# An antibody Fv against a DUF551 domain

The starting design was an antibody Fv that sat with both CDR3 loops against the strands and loops of its target, a bacterial DUF551 domain-containing protein.

Target sequence: MEWIKCISGQMPEDDERYKGKKVINVIATTNKGVVTKVQRIFNDYANIWYWGRICGGMRAWMPLPEPYKEKH

Starting design: VH: QVQLVQSGGGVVQPRRSLRLSCAASGFTFSDYFMHWVRQAPGKGLEWVAVIRDDGSRKYYADSVKGRFTVSRDNSKNTLYLQMNSLRAEDTSVYYCARTDDLEYDGFNIVYGMATWGQGTLVTVSS VL: QPVLTQPPSASGSPGQRVTISCSGSSSYTDEESVNWYQQLPGTAPKLLIYSNNKRPSGVPDRFSGSKSGTSASLAISGLQSEDEAVYYCAAWFPRVNLGDVFGGGTKLTVL

Computed backbone of the complex, before any changes:
């Protein structure tokens, strides 16, 4: 998986994978260079998408991998 | 030392205005979201406002929306709260606070207000 | 608007263990991290517990936190007279709030 830059039109809410979701779990690189699991959240009250309380925002994000599954 | 030093409080009449200041030192102020939290005499804590690290977005509690404006000057390391159309129920100690984060293993970013100003009393009375 | 409910008061004797509860609605609190703040008389609040059960540097290990479902708890063991303060739980509800929601506070008296 490649990093997706956090620019207009390329945010998690713009991705077809997450159509209809209001909480999107992703991996992101913060503007401080920390890689973390984070939520892209739609706040119903303020009517905005945001990264919660992560200071400095995000440089890039990528989808979470699928869970490991045992074969049958 | 990380510090937030507040000023600008006082006694004002209803419907008047007041501006609070919160001067930051000992950290890179422009990296942090800043909050205002207030406490009416003998009462609990109430969140008032948050401003994004670059000042681009500001959010308010419903109780103050349209009357209060949070702002920051990153070149002066200073946070402001402009309080207009003041009411008796705005009487409180006002605290500024920094939203702290922990970058300890890349899996948990923790949010708490570990850095607070000393508080500034605002009294609104006729 | 989310609400966090705390008992208005609690008490204990020196050396004892006291717990302070913080209850929220199940639709808002199950997924949220709870912080605890200590406010000594005449001072600004101090972060005591974050992320349900973690202590900032300088907070003694006799302070502990836990969360189960929509209920959170602060425990103070080995109670000391300097623990007499007001304790606030706080949580952030990211779908419906942009700031913290604080509990009403619990005034702890050391007998």
């Amino acid at each position: 998986m490649e990093w997706i830059k956090c620019i207009s039109g390329q945010m998690p809410e713009d991705d077809e994978r997450y159509k209809g979701k209001k909480v999107i779990n992703v991996i992101a690189t913060t503007n401080k260079g920390v890689v973390t699991k984070v939520q892209r959240i739609f706040n119903d009250y303020a009517n905005i998408w945001y990264w919660g309380r992560i200071c400095g925002g995000m440089r890039a994000w990528m989808p979470l991998p699928e869970p490991y599954k045992e074969k049958h | 030392q990380v510090q937030l030093v507040q000023s600008g409080g006082g006694v004002v009449q209803p419907r008047r205005s007041l501006r609070l200041s919160c001067a930051a030192s000992g950290f890179t102020f422009s990296d942090y979201f800043m909050h205002w939290v207030r406490q009416a005499p003998g009462k609990g804590l109430e969140w008032v406002a948050v401003i994004r690290d670059d000042g681009s977005r500001k959010y308010y509690a419903d109780s103050v929306k349209g009357r209060f404006t949070v702002s920051r000057d990153n070149s002066k390391n200073t946070l402001y709260l402009q309080m207009n159309s003041l009411r008796a129920e705005d009487t409180s100690v006002y605290y500024c606070a920094r939203t702290d984060d922990l970058e300890y293993d890349g899996f948990n970013i923790v949010y708490g207000m570990a850095t607070w100003g000393q508080g500034t009393l605002v009294t609104v009375s006729s | 608007q989310p609400v966090l409910t705390q008992p208005p008061s609690a008490s204990g004797s020196p050396g004892q263990r006291v717990t302070i509860s913080c209850s929220g609605s199940s639709s808002y609190t199950d997924e949220e991290s709870v912080n605890w703040y200590q406010q000594l008389p005449g001072t600004a609040p101090k972060l005591l517990i974050y992320s349900n059960n973690k202590r900032p540097s300088g907070v003694p290990d006799r302070f502990s936190g836990s969360k189960s479902g929509t209920s959170a708890s602060l425990a103070i063991s080995g109670l000391q007279s300097e623990d007499e303060a007001v304790y606030y739980c706080a949580a952030w509800f990211p779908r419906v709030n942009l700031g913290d929601v604080f509990g009403g506070g619990t005034k702890l008296t050391v007998l």

Numbering runs sequentially along each chain; antibody residues are labelled heavy or light. Heavy CDR-H3 reached target Lys32, Thr36, Arg53 and Ile54, while light CDR-L3 lay along target Ile41 to Asp44 and Tyr50. Every structure and binding effect here was computed, never measured. Each candidate was built on, and compared with, the best so far, our working design.

## Heavy D53H, light R95Y

Heavy Asp53 hydrogen-bonded to the backbone of target Gly56. Light Arg95 packed against target Lys22, Val23 and Ile41 and salt-bridged Asp44. With histidine and tyrosine there, predicted binding deteriorated sharply. No reliable pose emerged; losing the salt bridge may have contributed.

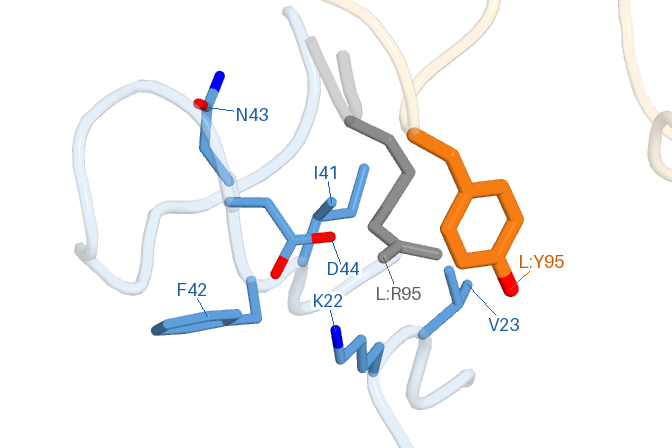
Light R95Y near target Lys22, Ile41 and Asp44, with the old side chain gray, the new orange and target residues blue. In every panel, a dashed line is a polar contact in that particular model; some don't hold up in repeat predictions, and the text doesn't count them.

## Heavy Y59F, E103W; light V96L, G99Q

Heavy Tyr59 rested on target Ile48, and heavy Glu103 had no steady partner. Light Val96 grazed target Asn43 and Tyr45, and light Gly99 grazed Arg53. The predicted consequence was greatly weakened binding. The placement became uncertain, though added bulk might have crowded the interface.

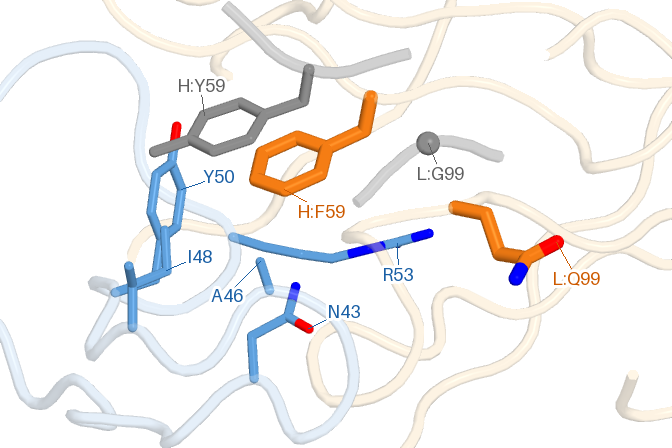
Heavy Y59F and light G99Q with target Ile48, Tyr50 and Arg53.

## Heavy F107Y, Y111R

In CDR-H3, Phe107 brushed target Thr36, while Tyr111 packed on target Arg53 and Ile54. For this binder, the pair was predicted to hinder binding severely. Without a dependable pose, we can only suspect repulsion between the new arginine and target Arg53.

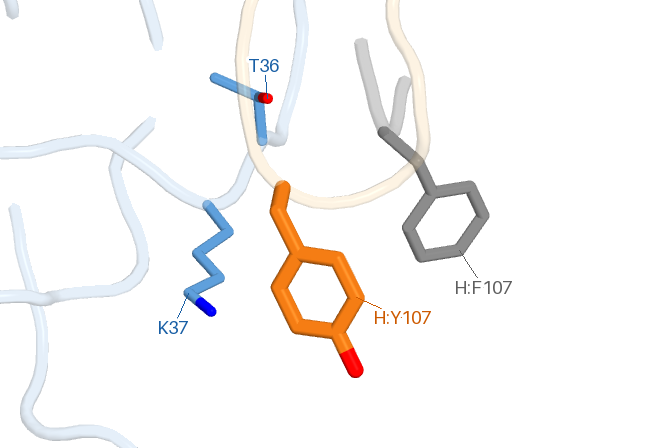
Heavy F107Y, laid onto the earlier design's pose, beside target Thr36 and Lys37.

## Heavy R57F, E103D; light W92D, V96E

Light Trp92 covered target Tyr50, Gly52 and Arg53. Heavy Arg57 skimmed target Ile48 and Trp49, light Val96 skimmed Asn43 and Tyr45, and heavy Glu103 lacked steady contacts. The prediction was a major setback. The complex could not be placed confidently; aspartate was plausibly a poor substitute for a packing ring.

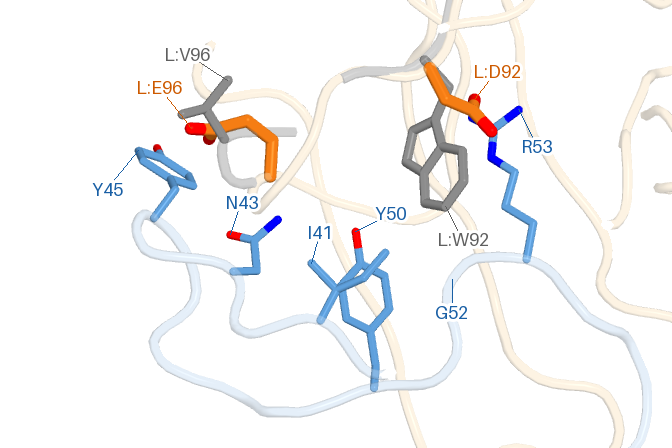
Light W92D and V96E, laid onto the earlier design's pose, near target Asn43, Tyr50 and Arg53.

## Heavy I109T, light G99Q

Heavy Ile109 packed against target Thr36 and Ile54, and light Gly99 just reached Arg53. This candidate was expected to bind worse. Its pose was unsettled, and either reduced hydrophobic packing or the lost glycine could have been responsible.

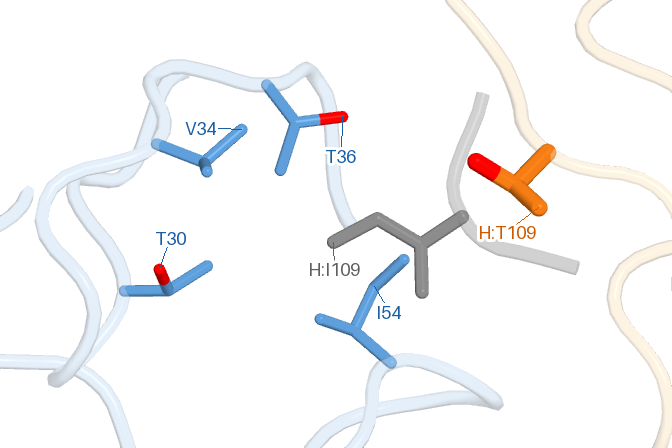
Heavy I109T among target Val34, Thr36 and Ile54.

## Light W92F

Light Trp92, in CDR-L3, lay over target Tyr50, Gly52 and Arg53. With phenylalanine, predicted binding improved. The smaller ring kept Gly52 and Arg53 but left Tyr50 in this model. Perhaps it fitted more easily, though the contacts alone did not explain the gain. This became the working design.

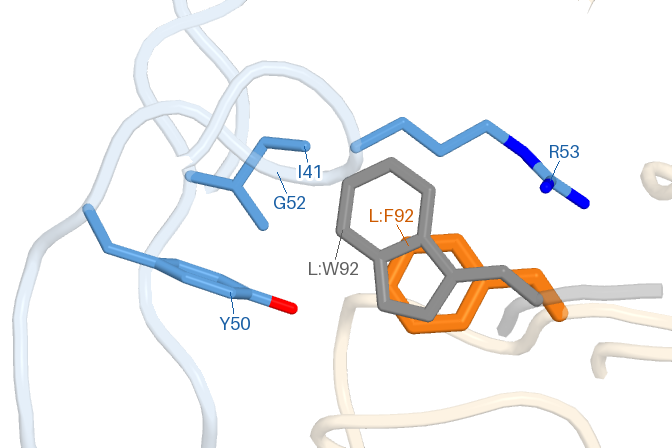
Light W92F against target Tyr50, Gly52 and Arg53.

## Heavy R57N, T99L

Neither heavy Arg57 in CDR-H2 nor heavy Thr99 in CDR-H3 now touched the target steadily. The computed consequence was greatly strengthened binding. Asn57 stayed unengaged, but Leu99 packed on target Arg53, Ile54 and Cys55. A longer, nonpolar side chain probably filled a gap, although neither mutation was tested alone. Both were carried forward.

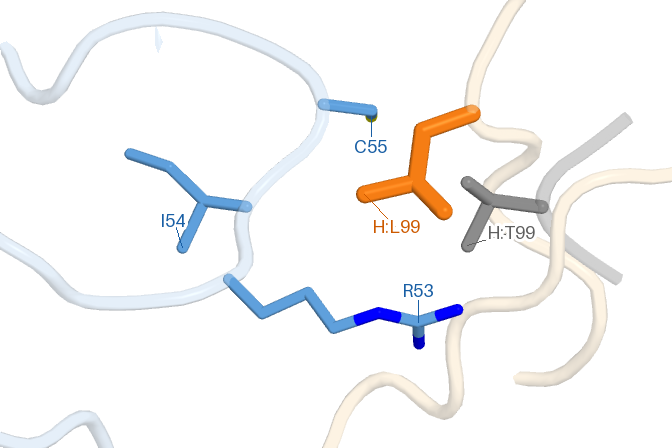
Heavy T99L beside target Arg53, Ile54 and Cys55.

## Heavy D31A, Y32L, D101A; light L98M

Target Lys32 was held by packing from heavy Asp31, a hydrogen bond from heavy Tyr32 and a salt bridge from heavy Asp101. Light Leu98 packed on target Asn43, Ala46 and Tyr50. These mutations were predicted to hinder binding. Light Met98 kept its partners, but the new heavy residues largely released Lys32, suggesting that the lysine needed polar company.

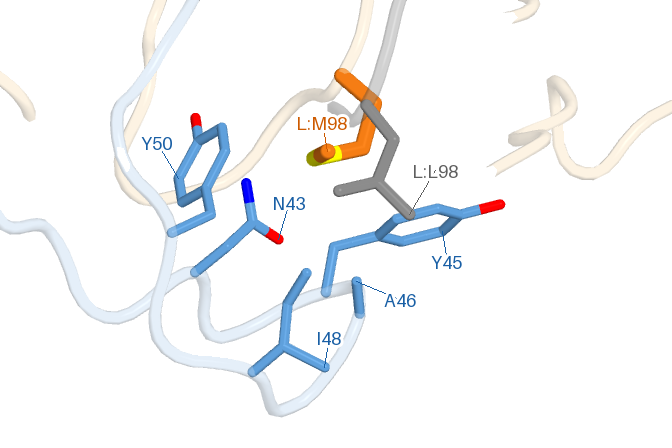
Light L98M among target Asn43, Ala46 and Tyr50.

## Heavy Y32R, F33L, Y59R; light N97I

Heavy Tyr32 engaged target Lys32 and Cys55, heavy Phe33 lay along Ile54 to Gly57, and heavy Tyr59 met Ile48. Light Asn97 made backbone hydrogen bonds to target Asn43 and Tyr50. In sum, the prediction was a large setback. Heavy Leu33 packed only on target Arg53 and Cys55, and the other replacements made glancing contacts. Heavy Asp62 also lost target Tyr45. New bonds from heavy Arg52 apparently could not offset losing three rings.

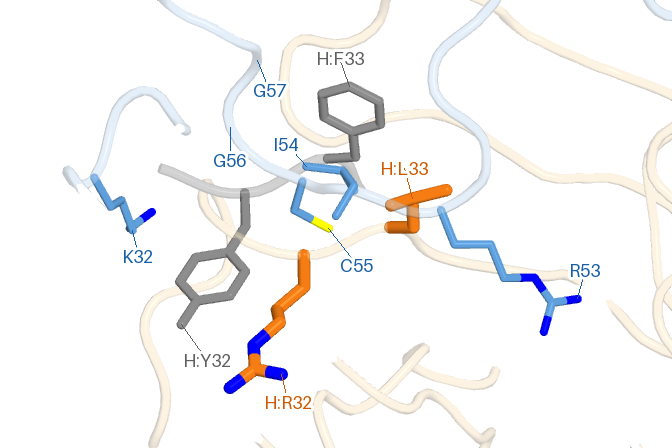
Heavy F33L and Y32R near target Lys32 and Arg53 to Gly57.

## Heavy L99W, light F92T

Heavy Leu99 contacted target Arg53 to Cys55, while light Phe92 now covered Tyr50, Gly52 and Arg53. This version was expected to bind far worse. Each replacement packed on Arg53 alone, and light Arg95 and Asn97 lost contacts too. Tryptophan may have been too bulky, and threonine too small.

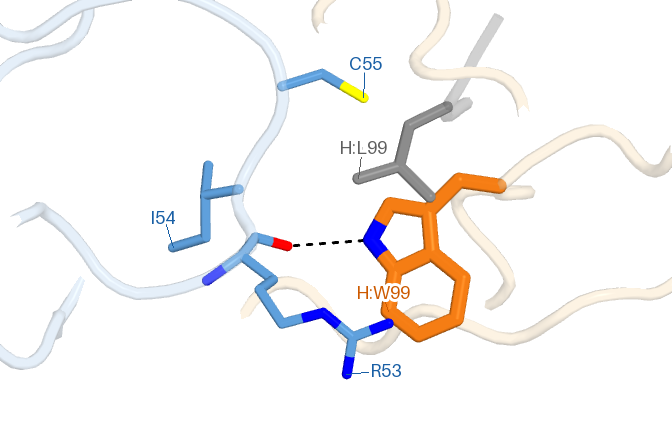
Heavy L99W beside target Arg53, Ile54 and Cys55.

## Heavy D101E, light F92K

Heavy Asp101 paired with target Lys32 and touched Cys55; light Phe92 rested on Tyr50, Gly52 and Arg53. Predicted binding deteriorated steeply, leaving no trustworthy pose. Glutamate preserved the charge, so lysine beside target Arg53 was the more obvious, though unproven, suspect.

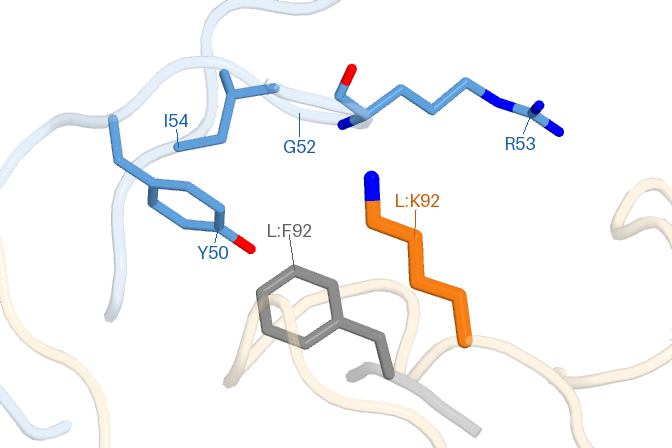
Light F92K near target Tyr50, Gly52 and Arg53.

## Heavy R52W, F107L, I109L; light Y28N

Heavy Arg52 grazed target Gly57. Heavy Phe107 made backbone bonds to target Thr36 and Lys37, heavy Ile109 packed on Val34 and Thr36, and light Tyr28 had no steady partner. The modelled consequence was strengthened binding. Heavy Trp52 packed on target Tyr50, both leucines preserved their predecessors' contacts, and heavy Leu109 added a backbone bond to Thr36. Light Asn28 remained unengaged. The new ring contact and bond may both have helped, and all four mutations joined the working design.

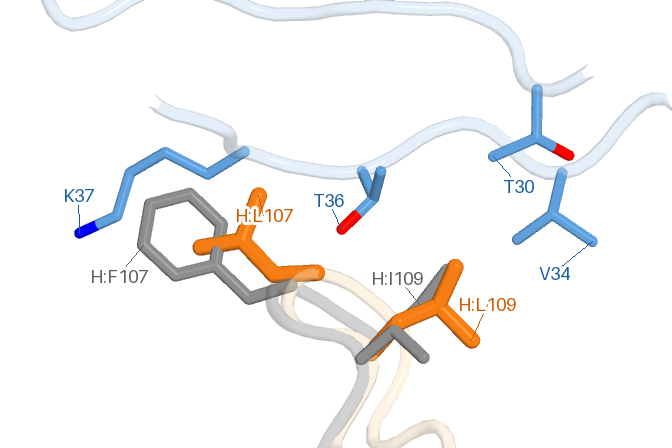
Heavy F107L and I109L along target Val34, Thr36 and Lys37.

## Light T29I

Light Thr29, in CDR-L1, made no lasting target contact. The mutation was neutral for predicted binding. Isoleucine found no partner either, and although heavy Tyr111 stopped packing on target Arg53, that seemed to matter little. The working design stood.

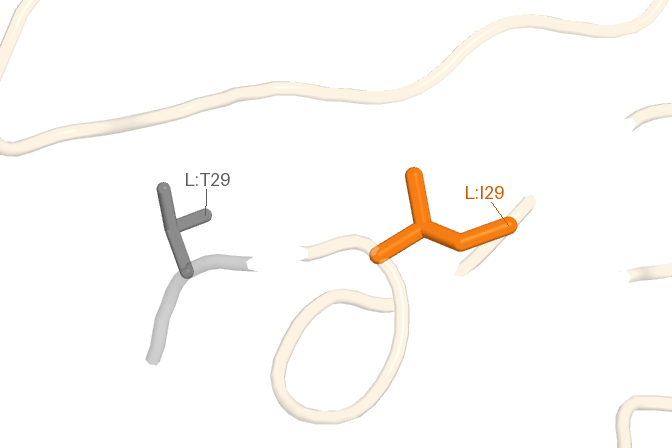
Light T29I, with the old binder laid onto the new pose and no target residue close enough to draw.

## Light D30A

Neighbouring light Asp30 also lacked a steady partner. The prediction amounted to a neutral change. Alanine stayed clear of the target, suggesting this charge was dispensable, and heavy Tyr111 again lost its packing on target Arg53. The mutation was not kept.

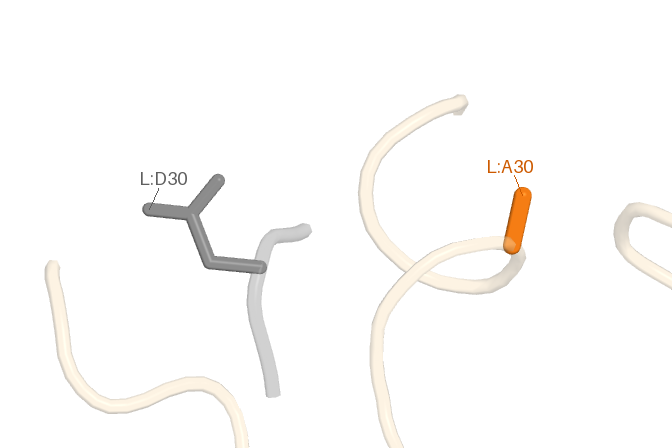
Light D30A, with the old binder laid onto the new pose and no target residue within drawing range.

## Heavy D31L; light R95W, V96L, L98K

Heavy Asp31 engaged target Asn31 and Lys32. Light Arg95 salt-bridged target Asp44, light Val96 brushed Asn43 and Tyr45, and light Leu98 packed on Asn43, Ala46, Ile48 and Tyr50. This candidate was expected to bind much worse. No convincing pose remained; breaking the bridge and putting charge on a largely hydrophobic patch were plausible causes.

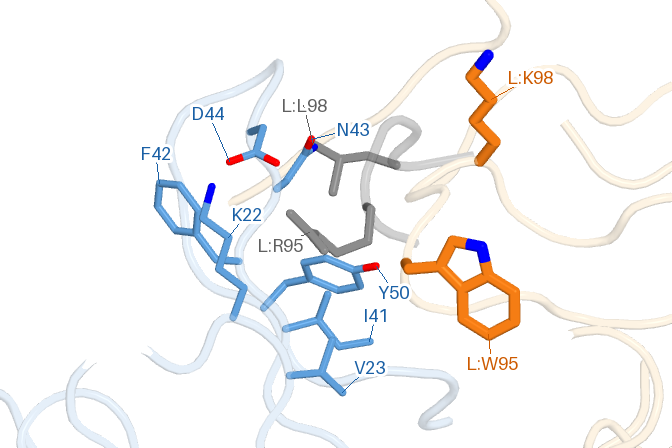
Light R95W and L98K near target Lys22, Asp44 and Tyr50.

## Heavy D31S, L99P, L109G; light D100N

Heavy Asp31 met target Asn31 and Lys32, heavy Leu99 met Arg53 to Cys55, and heavy Leu109 met Val34 and Thr36. Light Asp100 salt-bridged target Arg53. Predicted binding deteriorated heavily. Heavy Ser31 and Gly109 only skimmed the target, heavy Pro99 lost Arg53, and light Asn100 disengaged. Heavy Asp101 picked up a bridge to Arg53, which apparently could not compensate.

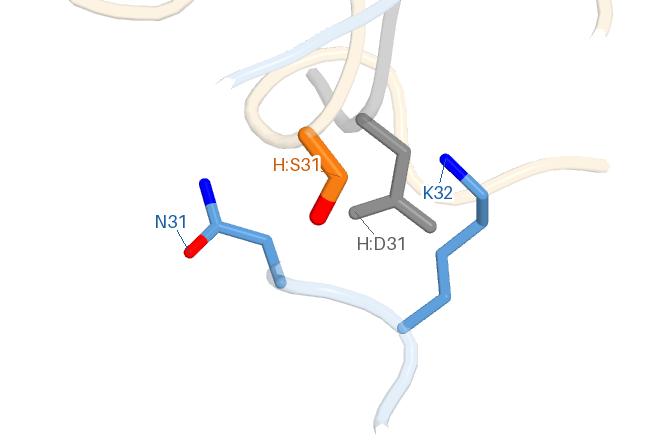
Heavy D31S beside target Asn31 and Lys32.

## Light N97D

Light Asn97 bonded through its backbone to target Asn43 and Tyr50. The computed consequence was preserved binding. Aspartate retained only the Asn43 bond, perhaps enough at a position that worked through its main chain. The working design stayed as it was.

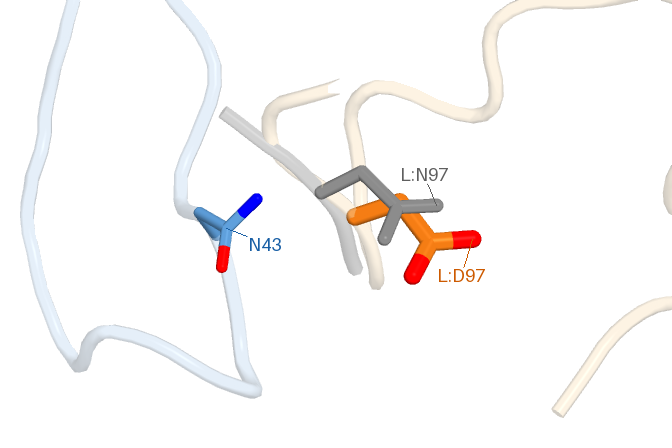
Light N97D beside target Asn43.

## The final design and what the target wants

The best design carried heavy R52W, R57N, T99L, F107L and I109L with light Y28N and W92F. It had a confidently modelled interface and far better predicted binding than the start.

Final design: VH: QVQLVQSGGGVVQPRRSLRLSCAASGFTFSDYFMHWVRQAPGKGLEWVAVIWDDGSNKYYADSVKGRFTVSRDNSKNTLYLQMNSLRAEDTSVYYCARLDDLEYDGLNLVYGMATWGQGTLVTVSS VL: QPVLTQPPSASGSPGQRVTISCSGSSSNTDEESVNWYQQLPGTAPKLLIYSNNKRPSGVPDRFSGSKSGTSASLAISGLQSEDEAVYYCAAFFPRVNLGDVFGGGTKLTVL

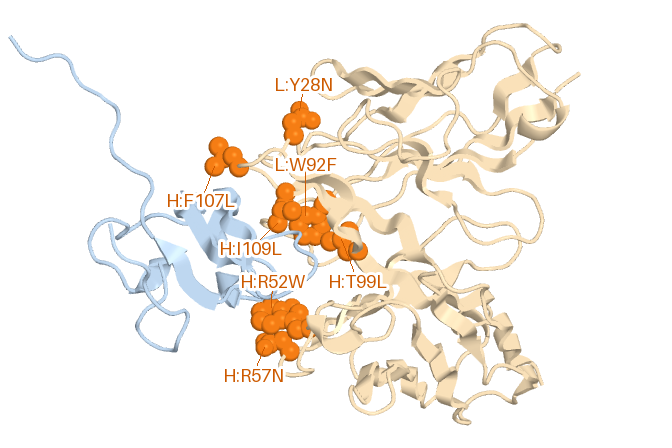
The final complex, target pale blue and binder pale orange, with side chains that differ from the start as orange spheres.

The predictions favored close packing around target Tyr50 to Cys55: phenylalanine at light 92, leucine at heavy 99 and light 98, and rings at heavy 33, 52 and 111. Along target Val34 to Lys37, they favored leucines at heavy 107 and 109, with backbone hydrogen bonds.

They also favored keeping heavy Asp101 and Tyr32 on target Lys32, light Asp100 on target Arg53, and light Arg95 on target Asp44. Light 29 and 30 appeared tolerant, and light 97 accepted aspartate.

The changes to avoid appeared to be charged or very small residues at packing positions, positive charge beside target Arg53, broken salt bridges, and tryptophan or proline at heavy 99. Only light W92F improved predicted binding in isolation, so most of these preferences remain inferences from grouped mutations.